Researcher: The target is a bacterial SH3b domain-containing protein.

Target sequence: MTYRNAAIFLAAFYLVLPNAGAQAPTPAVPAVLTAASSVYTSIGEKPAILYDGLSTKANKLFIVSRFQPLEVLVRLDKWTKVRDADGAIGWVENNVLSDRRFVRVTANVAEIRGTISSASPLIFEAQRDVLLEVTGAATNGWLPVRHRDGQSGFVRGVQVWGG

Starting minibinder: MKDYEIKEKFDKFLKEAEERMGNTENFKKLKEKFEEILKEVLESIFEDAFQASAKKMSKIIKEFAPEPVLDEIMDGLYEMMEV

This is the structural model for those sequences.
């Protein structure tokens, strides 16, 4: 559903945002990690395996698709302990993680708007499980995002996970 | 990603899984579940639905693939999900 509607709005979007997601380990806000904020990362361009231990010989729990957001629980030298959007916990190799930040839609339909107001024009809608790239810092509960189809806008943080 | 690319990925995976599991009852059940997922993917948001299915497909493999070939079939799913 998202892709059919997305094609109608493609001409309205421009790329180019500051590289806000390039920091590691990056919270969505300044690097004060003692503020009890969740720290998120994303899988890179290749899928990853979630393991139940710190070894590629450990049990494979499941495949995590490219760009999926994960909550960082423990960072080690070559491995990171993560939690996914469903609460599953496991280990990934650091080399599968990326500085590109994504969020996953958790609402049935997320509304991406032209500015940081629910009164602003609707740009497009994204169904549950759609991934949106985070293109800047959150402001007043809104995240700037871009869909793979090139459409951009602002989404309410409560409609997504990982940001 | 286009419909034919997604279908090709499923067909390749299922062929390789059959080579490892044989045409067993467990393989037939795995194939049936993967074909249900493919139908859902083709009826909805193609790439987003496909990528969102990785965890579900992993669980299906762990349910039906026997221990000697489980890792190989999981590796096959990894390859299928790699763009």
């Amino acid at each position: 559903m998202t892709y059919r509607n997305a094609a109608i709005f493609l001409a309205a979007f421009y790329l180019v945002l500051p590289n806000a997601g390039a920091q590691a380990p990056t919270p969505a806000v300044p690097a004060v990690l003692t503020a009890a904020s969740s720290v998120y990362t994303s899988i890179g361009e290749k899928p990853a395996i979630l393991y139940d231990g710190l070894s590629t010989k450990a049990n494979k729990l499941f495949i995590v698709s490219r760009f999926q957001p994960l909550e960082v629980l423990v960072r080690l030298d070559k491995w990171t302990k993560v939690r996914d959007a469903d609460g599953a916990i496991g280990w990934v190799e650091n080399n599968v993680l990326s500085d590109r930040r994504f969020v996953r839609v958790t609402a049935n339909v997320a509304e991406i708007r032209g500015t940081i107001s629910s009164a602003s024009p609707l740009i497009f809608e994204a169904q549950r499980d759609v991934l949106l790239e985070v293109t800047g810092a959150a402001t007043n509960g809104w995240l700037p995002v871009r869909h793979r189809d090139g459409q951009s806008g602002f989404v309410r943080g409560v409609q997504v996970w990982g940001g | 990603m286009k419909d034919y690319e997604i279908k090709e990925k499923f067909d390749k995976f299922l062929k390789e899984a059959e080579e490892r599991m044989g045409n067993t009852e467990n393989f037939k059940k795995l194939k049936e579940k993967f074909e249900e997922i493919l139908k859902e993917v083709l009826e909805s948001i193609f790439e987003d639905a496909f990528q969102a299915s990785a965890k579900k497909m992993s669980k299906i493999i762990k349910e039906f693939a026997p221990e000697p070939v489980l890792d190989e079939i999981m590796d096959g799913l990894y390859e299928m999900m790699e763009v």

Modeller: All structures and binding changes here are computed, not measured, and reflect how a structure prediction model rates each variant's interface.

Researcher: The first trial gives the binder tyrosine in place of Lys55 and glutamine in place of Met74. Which way does predicted affinity move?

Modeller: Downward; it likely drops. In the starting design, Lys55 on helix 3 forms salt bridges with the target's Asp84 and Asp86 and rests against Phe62. Met74 on helix 4 lies against the target's Lys60, Phe62 and Ile63. The variant cannot be placed reliably. Losing the positive charge or putting a polar amide on that largely hydrophobic patch could each be responsible.

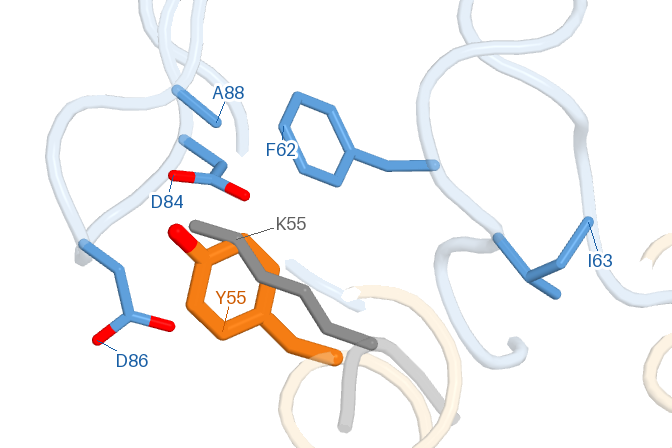
Tyrosine in place of Lys55 near the target's Phe62, Asp84 and Asp86, with the old side chain gray, the new one orange and target residues blue. Dashes in these pictures mark polar contacts in a single prediction; the text follows the consensus of the predictions, so the two can differ.

Researcher: If the binder carries glutamate in place of Asp48 and leucine in place of Tyr78, does binding get stronger?

Modeller: No, it is predicted to stay about the same. The pose shifts, and Glu48 stays against the target's Val130 but trades a salt bridge with Arg148 for a hydrogen bond to His147. Leu78 cannot make tyrosine's hydrogen bond to the backbone of the target's Pro47, yet still covers Pro47, Ala48, Ile49 and Ile63, which may be enough. We keep the starting design.

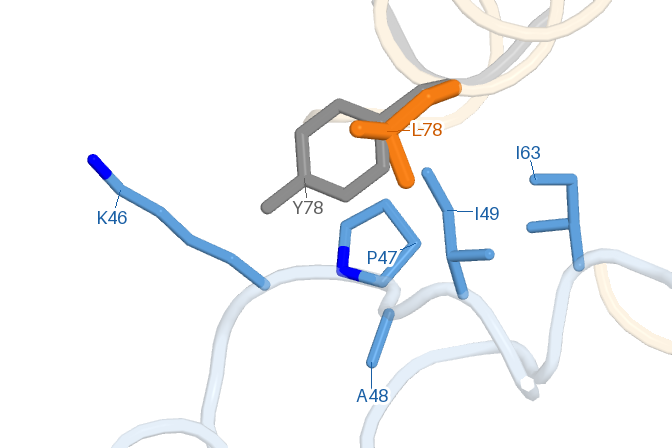
Leucine in place of Tyr78, with the target's Pro47, Ala48, Ile49 and Ile63.

Researcher: Should leucine in place of Met74, with arginine in place of Tyr78, raise or lower binding?

Modeller: Neither; the prediction is roughly unchanged. Leu74 only grazes the target's Lys60 and Ile63. Arg78 keeps the hydrogen bond to Pro47 and most of tyrosine's packing, as its long hydrocarbon stem allows. The pose shifts, and new contacts, including a hydrogen bond from the binder's Asp48 to the target's His147, may offset the looser fit. Neither mutation is kept.

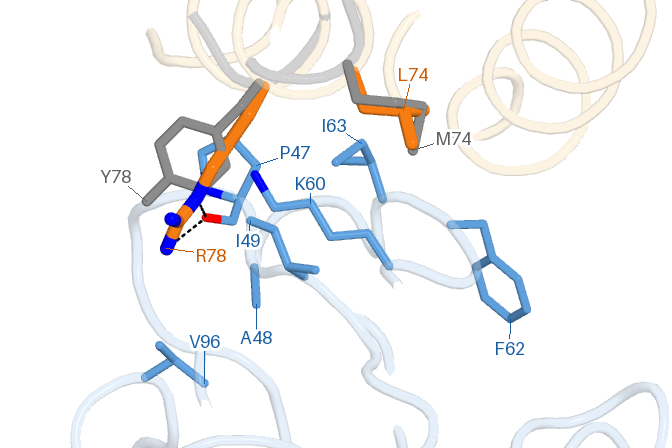
Arginine in place of Tyr78 and leucine in place of Met74, with the target's Pro47, Ile49, Phe62 and Ile63.

Researcher: Arginine in place of Glu47 on the binder's helix 3: gain, loss or wash?

Modeller: A predicted gain. Glu47 pairs with the target's Arg66 and touches Arg148, whereas Arg47 forms a salt bridge with Asp149. The binder shifts, bringing its Phe46 onto the target's Asp129 and Val130. With both charges available nearby, the reversal apparently supports another way of sitting. This becomes the best design so far.

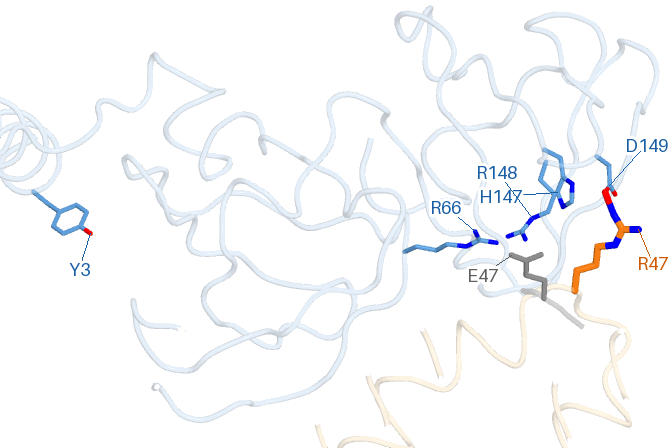
Arginine in place of Glu47, with the target's Arg66, Arg148 and Asp149.

Researcher: With asparagine in place of Gln51, is the binder stronger or weaker than the best design so far?

Modeller: Weaker, by prediction, so it is dropped. Both residues hydrogen-bond to the target's Ser65 through the backbone, and the shorter asparagine also nestles against it. The cost may lie elsewhere: the binder's Phe46 leaves the target's Asp129 and Val130 for Gln127, and its Asp71 loses touch with Lys60.

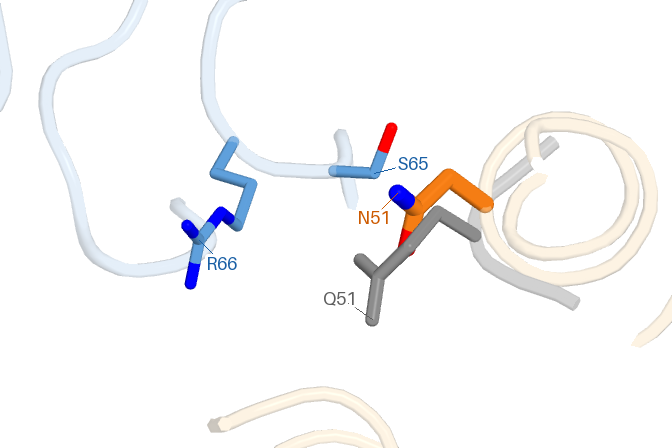
Asparagine in place of Gln51, beside the target's Ser65 and Arg66.

Researcher: How does affinity shift with arginine in place of Lys55 and glutamine in place of Met74?

Modeller: Sharply downward in the prediction, and the pair is discarded. No dependable pose emerges to compare with lysine's salt bridges and methionine's packing. Arginine preserves the charge, so suspicion falls on Gln74, shared with the first trial, although neither trial isolates it.

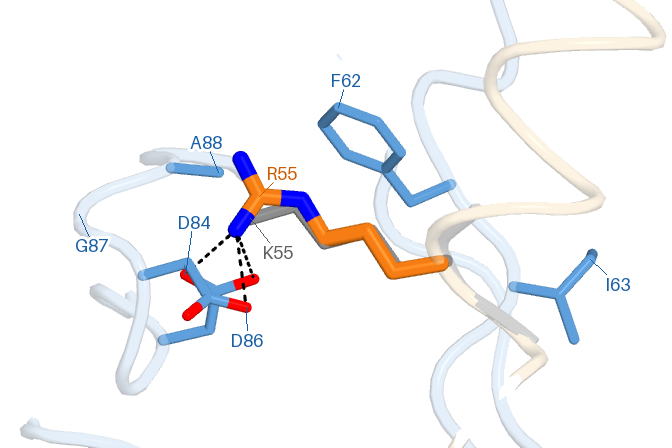
Arginine in place of Lys55, with the target's Phe62, Asp84 and Asp86.

Researcher: Would lysine in place of Glu43, on the binder's helix 2, strengthen binding?

Modeller: No, it is expected to weaken instead, so Glu43 stays. Neither side chain has a lasting contact with the target. Farther off, the binder's Asp71 loses a salt bridge to the target's Lys60 and some packing rearranges, but the contacts do not show why.

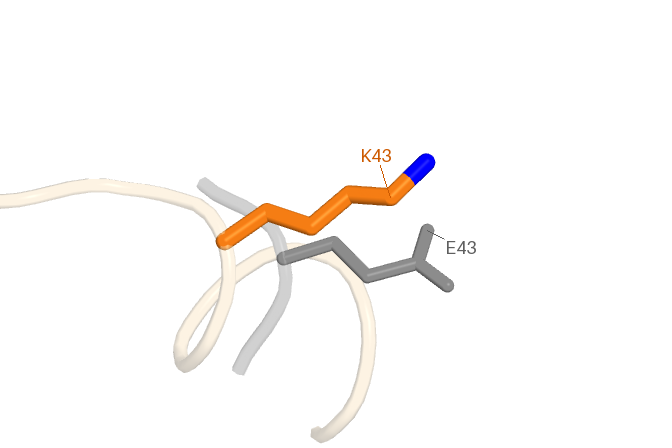
Lysine in place of Glu43, with no target residue close enough to draw.

Researcher: Does proline in place of Ile45, together with asparagine in place of Gln51, raise or lower binding?

Modeller: It most likely raises it, and both mutations join the best design so far. Ile45, in the loop before helix 3, only brushes the target's Gln127, and Pro45 holds no steady contact. Asn51 sits on Ser65 as it did when it lost on its own, which points to the proline, alone or in combination. A stiffer loop may position the helix better: the binder's Asp48 now meets the target's Val130 and hydrogen-bonds to the backbone of Leu131.

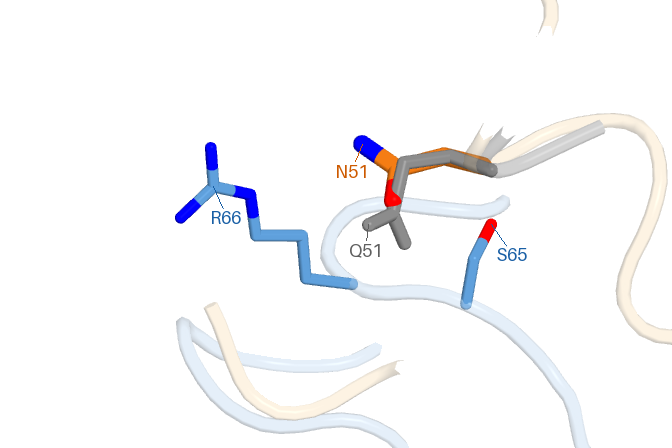
Asparagine in place of Gln51, with the target's Ser65 and Arg66.

Researcher: Now arginine in place of Lys55 by itself. Gain, loss or wash?

Modeller: A predicted loss, so lysine stays. Arg55 still touches the target's Phe62 and pairs with Asp84, but its salt bridge to Asp86 gives way to simple contact. The binder's Ala54 also leaves the target's Ile63, and its Lys62 loses a hydrogen bond to the Lys60 backbone. Lysine's compact tip seems to suit these aspartates better than arginine's broad one.

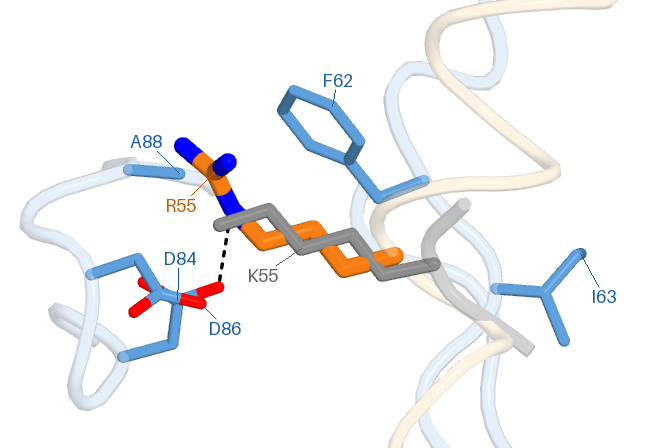
Arginine in place of Lys55, among the target's Phe62, Ile63, Asp84 and Asp86.

Researcher: Is a variant with just leucine in place of Met74 stronger or weaker?

Modeller: Neither; it is modelled about on par and is not adopted. Leucine keeps contact with the target's Lys60 but lets go of Phe62 and Ile63, while the binder's Lys62 swaps packing on Leu61 for a hydrogen bond to its backbone. Methionine's full reach appears dispensable.

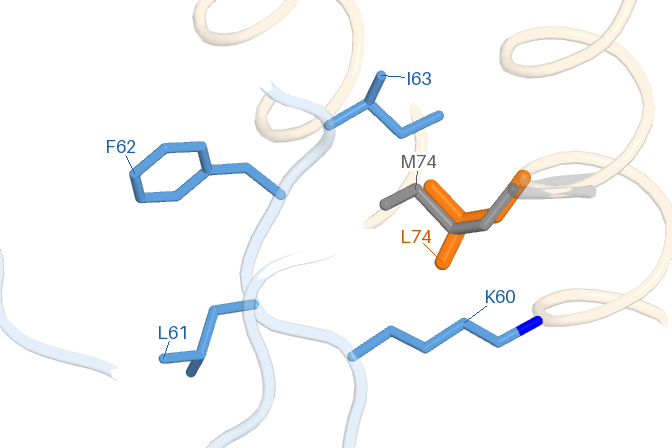
Leucine in place of Met74, with the target's Lys60, Phe62 and Ile63.

Researcher: Which way does phenylalanine in place of Leu77 move affinity?

Modeller: Steeply downward, as computed, so leucine remains. Leu77 on helix 4 rests on the target's Ile63, and with phenylalanine the binder has no trustworthy placement. The rigid ring may be too large for that space, or may disturb the binder's own helices.

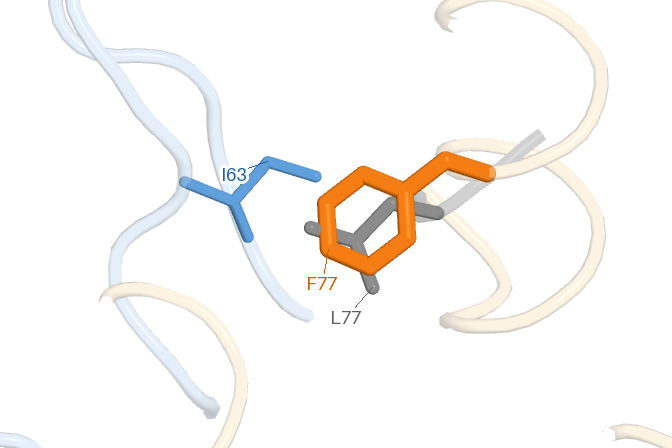
Phenylalanine in place of Leu77, beside the target's Ile63.

Researcher: If the binder has glutamate in place of Asp48 and leucine in place of Asp71, does it bind more tightly?

Modeller: No, it is predicted to bind far more weakly, and both are rejected. Glu48 touches the target's Val130 and Leu131 but lacks aspartate's hydrogen bond to Leu131 and salt bridge to Arg148. Leu71 presses on the target's Lys60, which Asp71 only skims, while the binder's Met74 and Tyr78 lose some packing. Glu48 was tolerated in an earlier design with another partner, so the blame is uncertain.

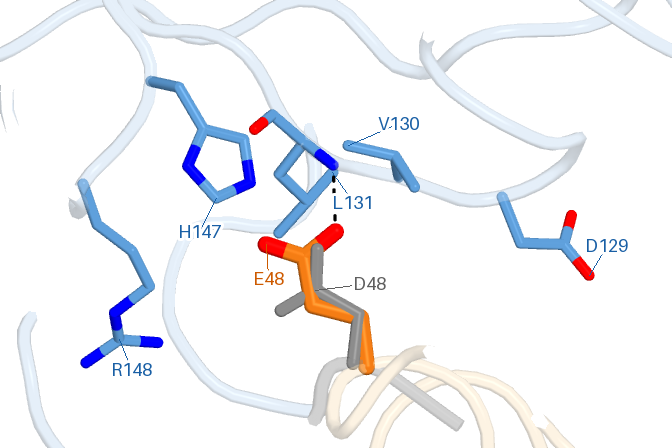
Glutamate in place of Asp48, with the target's Val130, Leu131 and Arg148.

Researcher: Would phenylalanine in place of Met74, with methionine in place of Tyr78, raise or lower binding?

Modeller: Probably neither, so nothing is carried forward. Phe74 keeps methionine's contacts and adds the target's Ile49. Met78 stays on Pro47, Ile49 and Ile63, but gives up Ala48 and the hydrogen bond to Pro47. The binder's Glu82 also loses its salt bridge to the target's Lys46. Gains and losses may cancel on this accommodating surface.

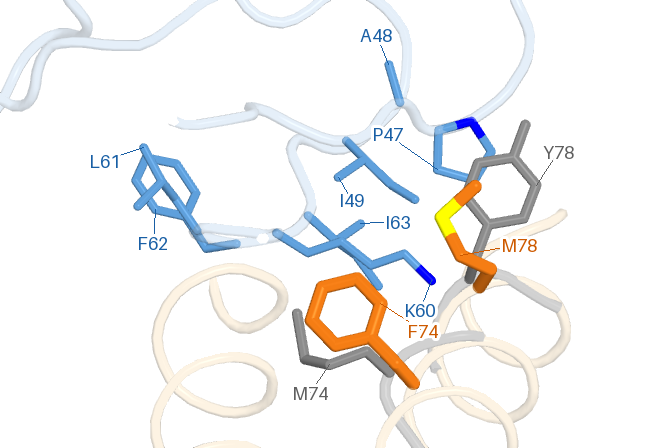
Methionine in place of Tyr78 and phenylalanine in place of Met74, with the target's Pro47, Ile49, Phe62 and Ile63.

Researcher: Glutamate in place of Arg47 and leucine in place of Asn51: gain, loss or wash?

Modeller: A large predicted gain, making this the best design so far. By now the binder's Arg47 hardly reaches the target's Arg148, whereas the restored glutamate forms salt bridges with Arg66 and Arg148. Leu51 keeps the backbone hydrogen bond and packing at the target's Ser65, and may be easier to bury than an amide. Leucine also favors helices more than asparagine does. The credit cannot be divided, but arginine's earlier advantage may have depended on the design around it.

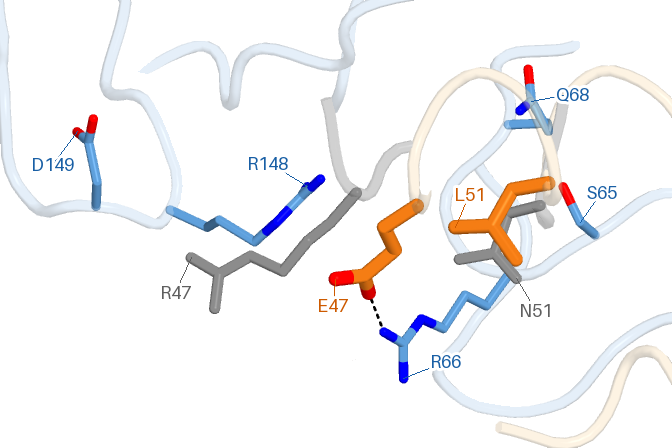
Leucine in place of Asn51 and glutamate in place of Arg47, with the target's Ser65, Arg66 and Arg148.

Researcher: Is the binder stronger or weaker with glutamate in place of Asp75 and aspartate in place of Glu82?

Modeller: About on par in the prediction, so neither is kept. Glu75 loses aspartate's salt bridge to the target's Lys60. Asp82, in the binder's tail, still pairs with the target's Lys46 and touches Pro47. The Lys60 bridge therefore seems to contribute little.

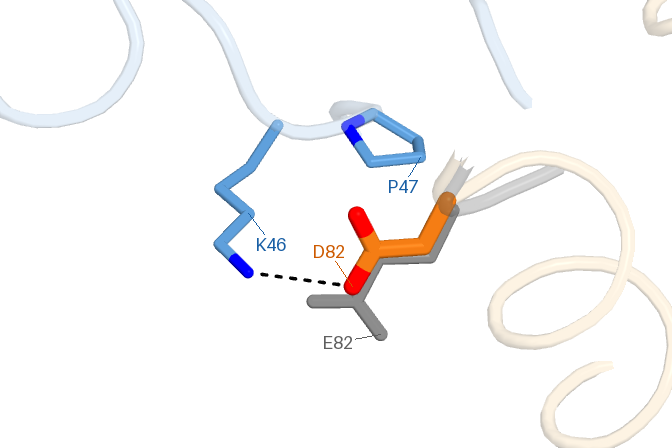
Aspartate in place of Glu82, with the target's Lys46 and Pro47.

Researcher: In which direction does glycine in place of Ser44 shift affinity?

Modeller: Upward; it likely rises, and glycine enters the best design so far. Ser44 has no stable contact, and Gly44 merely brushes the target's Gln127, too little to explain the gain. Glycine allows backbone angles that serine disfavors, which may ease the turn beside the binder's Pro45.

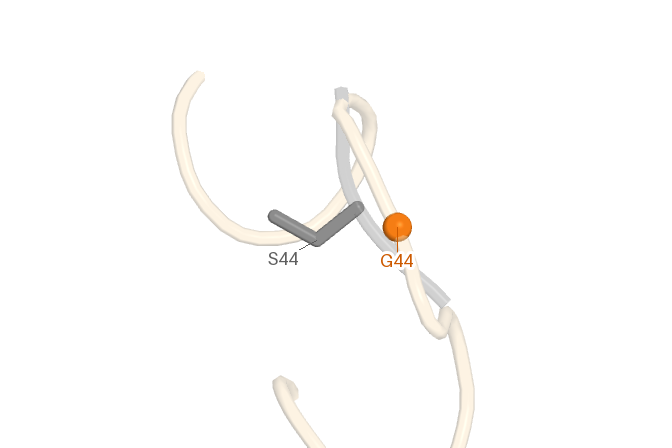
Glycine in place of Ser44, with no target residue near enough to draw.

Researcher: Would glutamate in place of Ala52 and valine in place of Met81 strengthen binding?

Modeller: No, the prediction is much weaker, with no convincing pose, and both are dropped. The binder's Ala52 sits against the target's Asp129, where a larger, negative side chain could be crowded and repelled. Met81 lies on the target's Pro47, which the shorter valine might not reach. Either could be the cause.

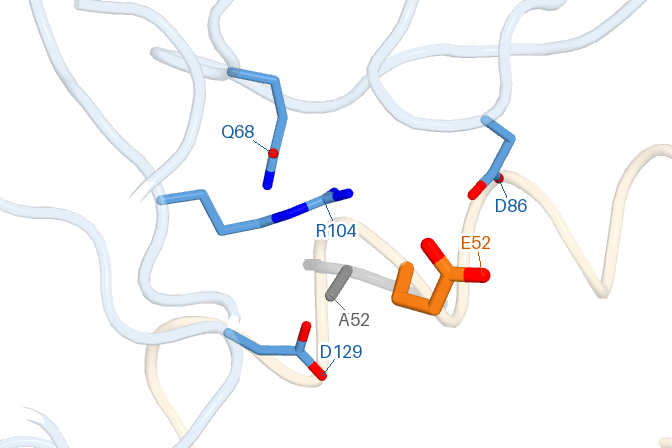
Glutamate in place of Ala52, overlaid on the earlier design's pose, with the target's Gln68, Asp86, Arg104 and Asp129.

Researcher: Should serine in place of Gly44, with tyrosine in place of Glu47, raise or lower binding?

Modeller: Neither; it likely stays level, and the pair is not adopted. Ser44 loses the faint contact with the target's Gln127. Tyr47 replaces the salt bridges with a hydrogen bond to Arg66 and packing against Arg148, and the binder's Leu51 now touches Arg66 too. Aromatic rings sit well against arginine, so tyrosine may be a workable substitute, though it is not tested alone.

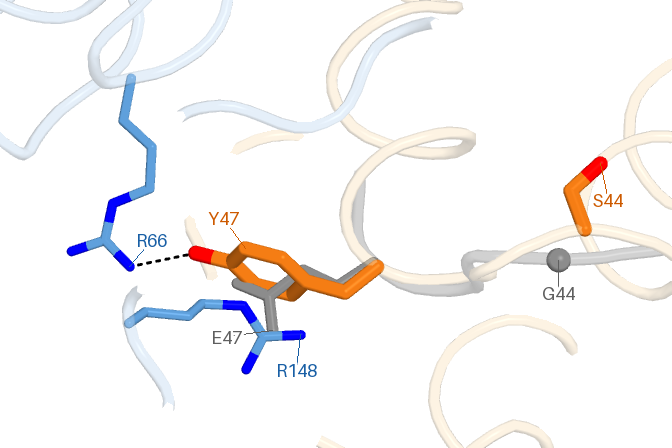
Tyrosine in place of Glu47 and serine in place of Gly44, with the target's Arg66 and Arg148.

Researcher: Which design comes out best overall?

Modeller: The one with glycine in place of Ser44, proline in place of Ile45 and leucine in place of Gln51. It is predicted to bind far better than the start, with a confidently modelled interface in which its Pro45 now rests on the target's Gln127 and Val130.

Final sequence: MKDYEIKEKFDKFLKEAEERMGNTENFKKLKEKFEEILKEVLEGPFEDAFLASAKKMSKIIKEFAPEPVLDEIMDGLYEMMEV

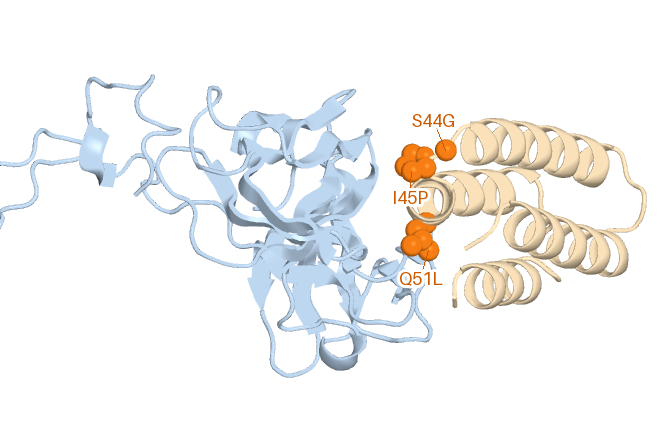
The whole final complex, with the target pale blue, the binder pale orange and side chains that differ from the start as orange spheres.

Researcher: What does this target want from a binder?

Modeller: The predictions favor Gly44 and Pro45 leading into helix 3, then Glu47 facing the target's Arg66 and Arg148, and Asp48 reaching Leu131 and Arg148. They favor Leu51 against the target's Ser65, a small Ala52 against Asp129, and Lys55 pairing with Asp84 and Asp86. The binder's Ser58 and Lys62 add hydrogen bonds to the target's backbone, though neither is varied.

On helix 4, they favor hydrophobic cover for the target's Pro47, Ile49 and Ile63, supplied by Met74, Leu77, Tyr78 and Met81. Positions 74 and 78 accept several side chains with substantial nonpolar surface.

They argue against phenylalanine at binder position 77, arginine at 55 and lysine at 43. Tyrosine at 55, glutamine at 74, glutamate at 48 or 52, leucine at 71 and valine at 81 also call for caution, although their predicted losses come only in paired mutations.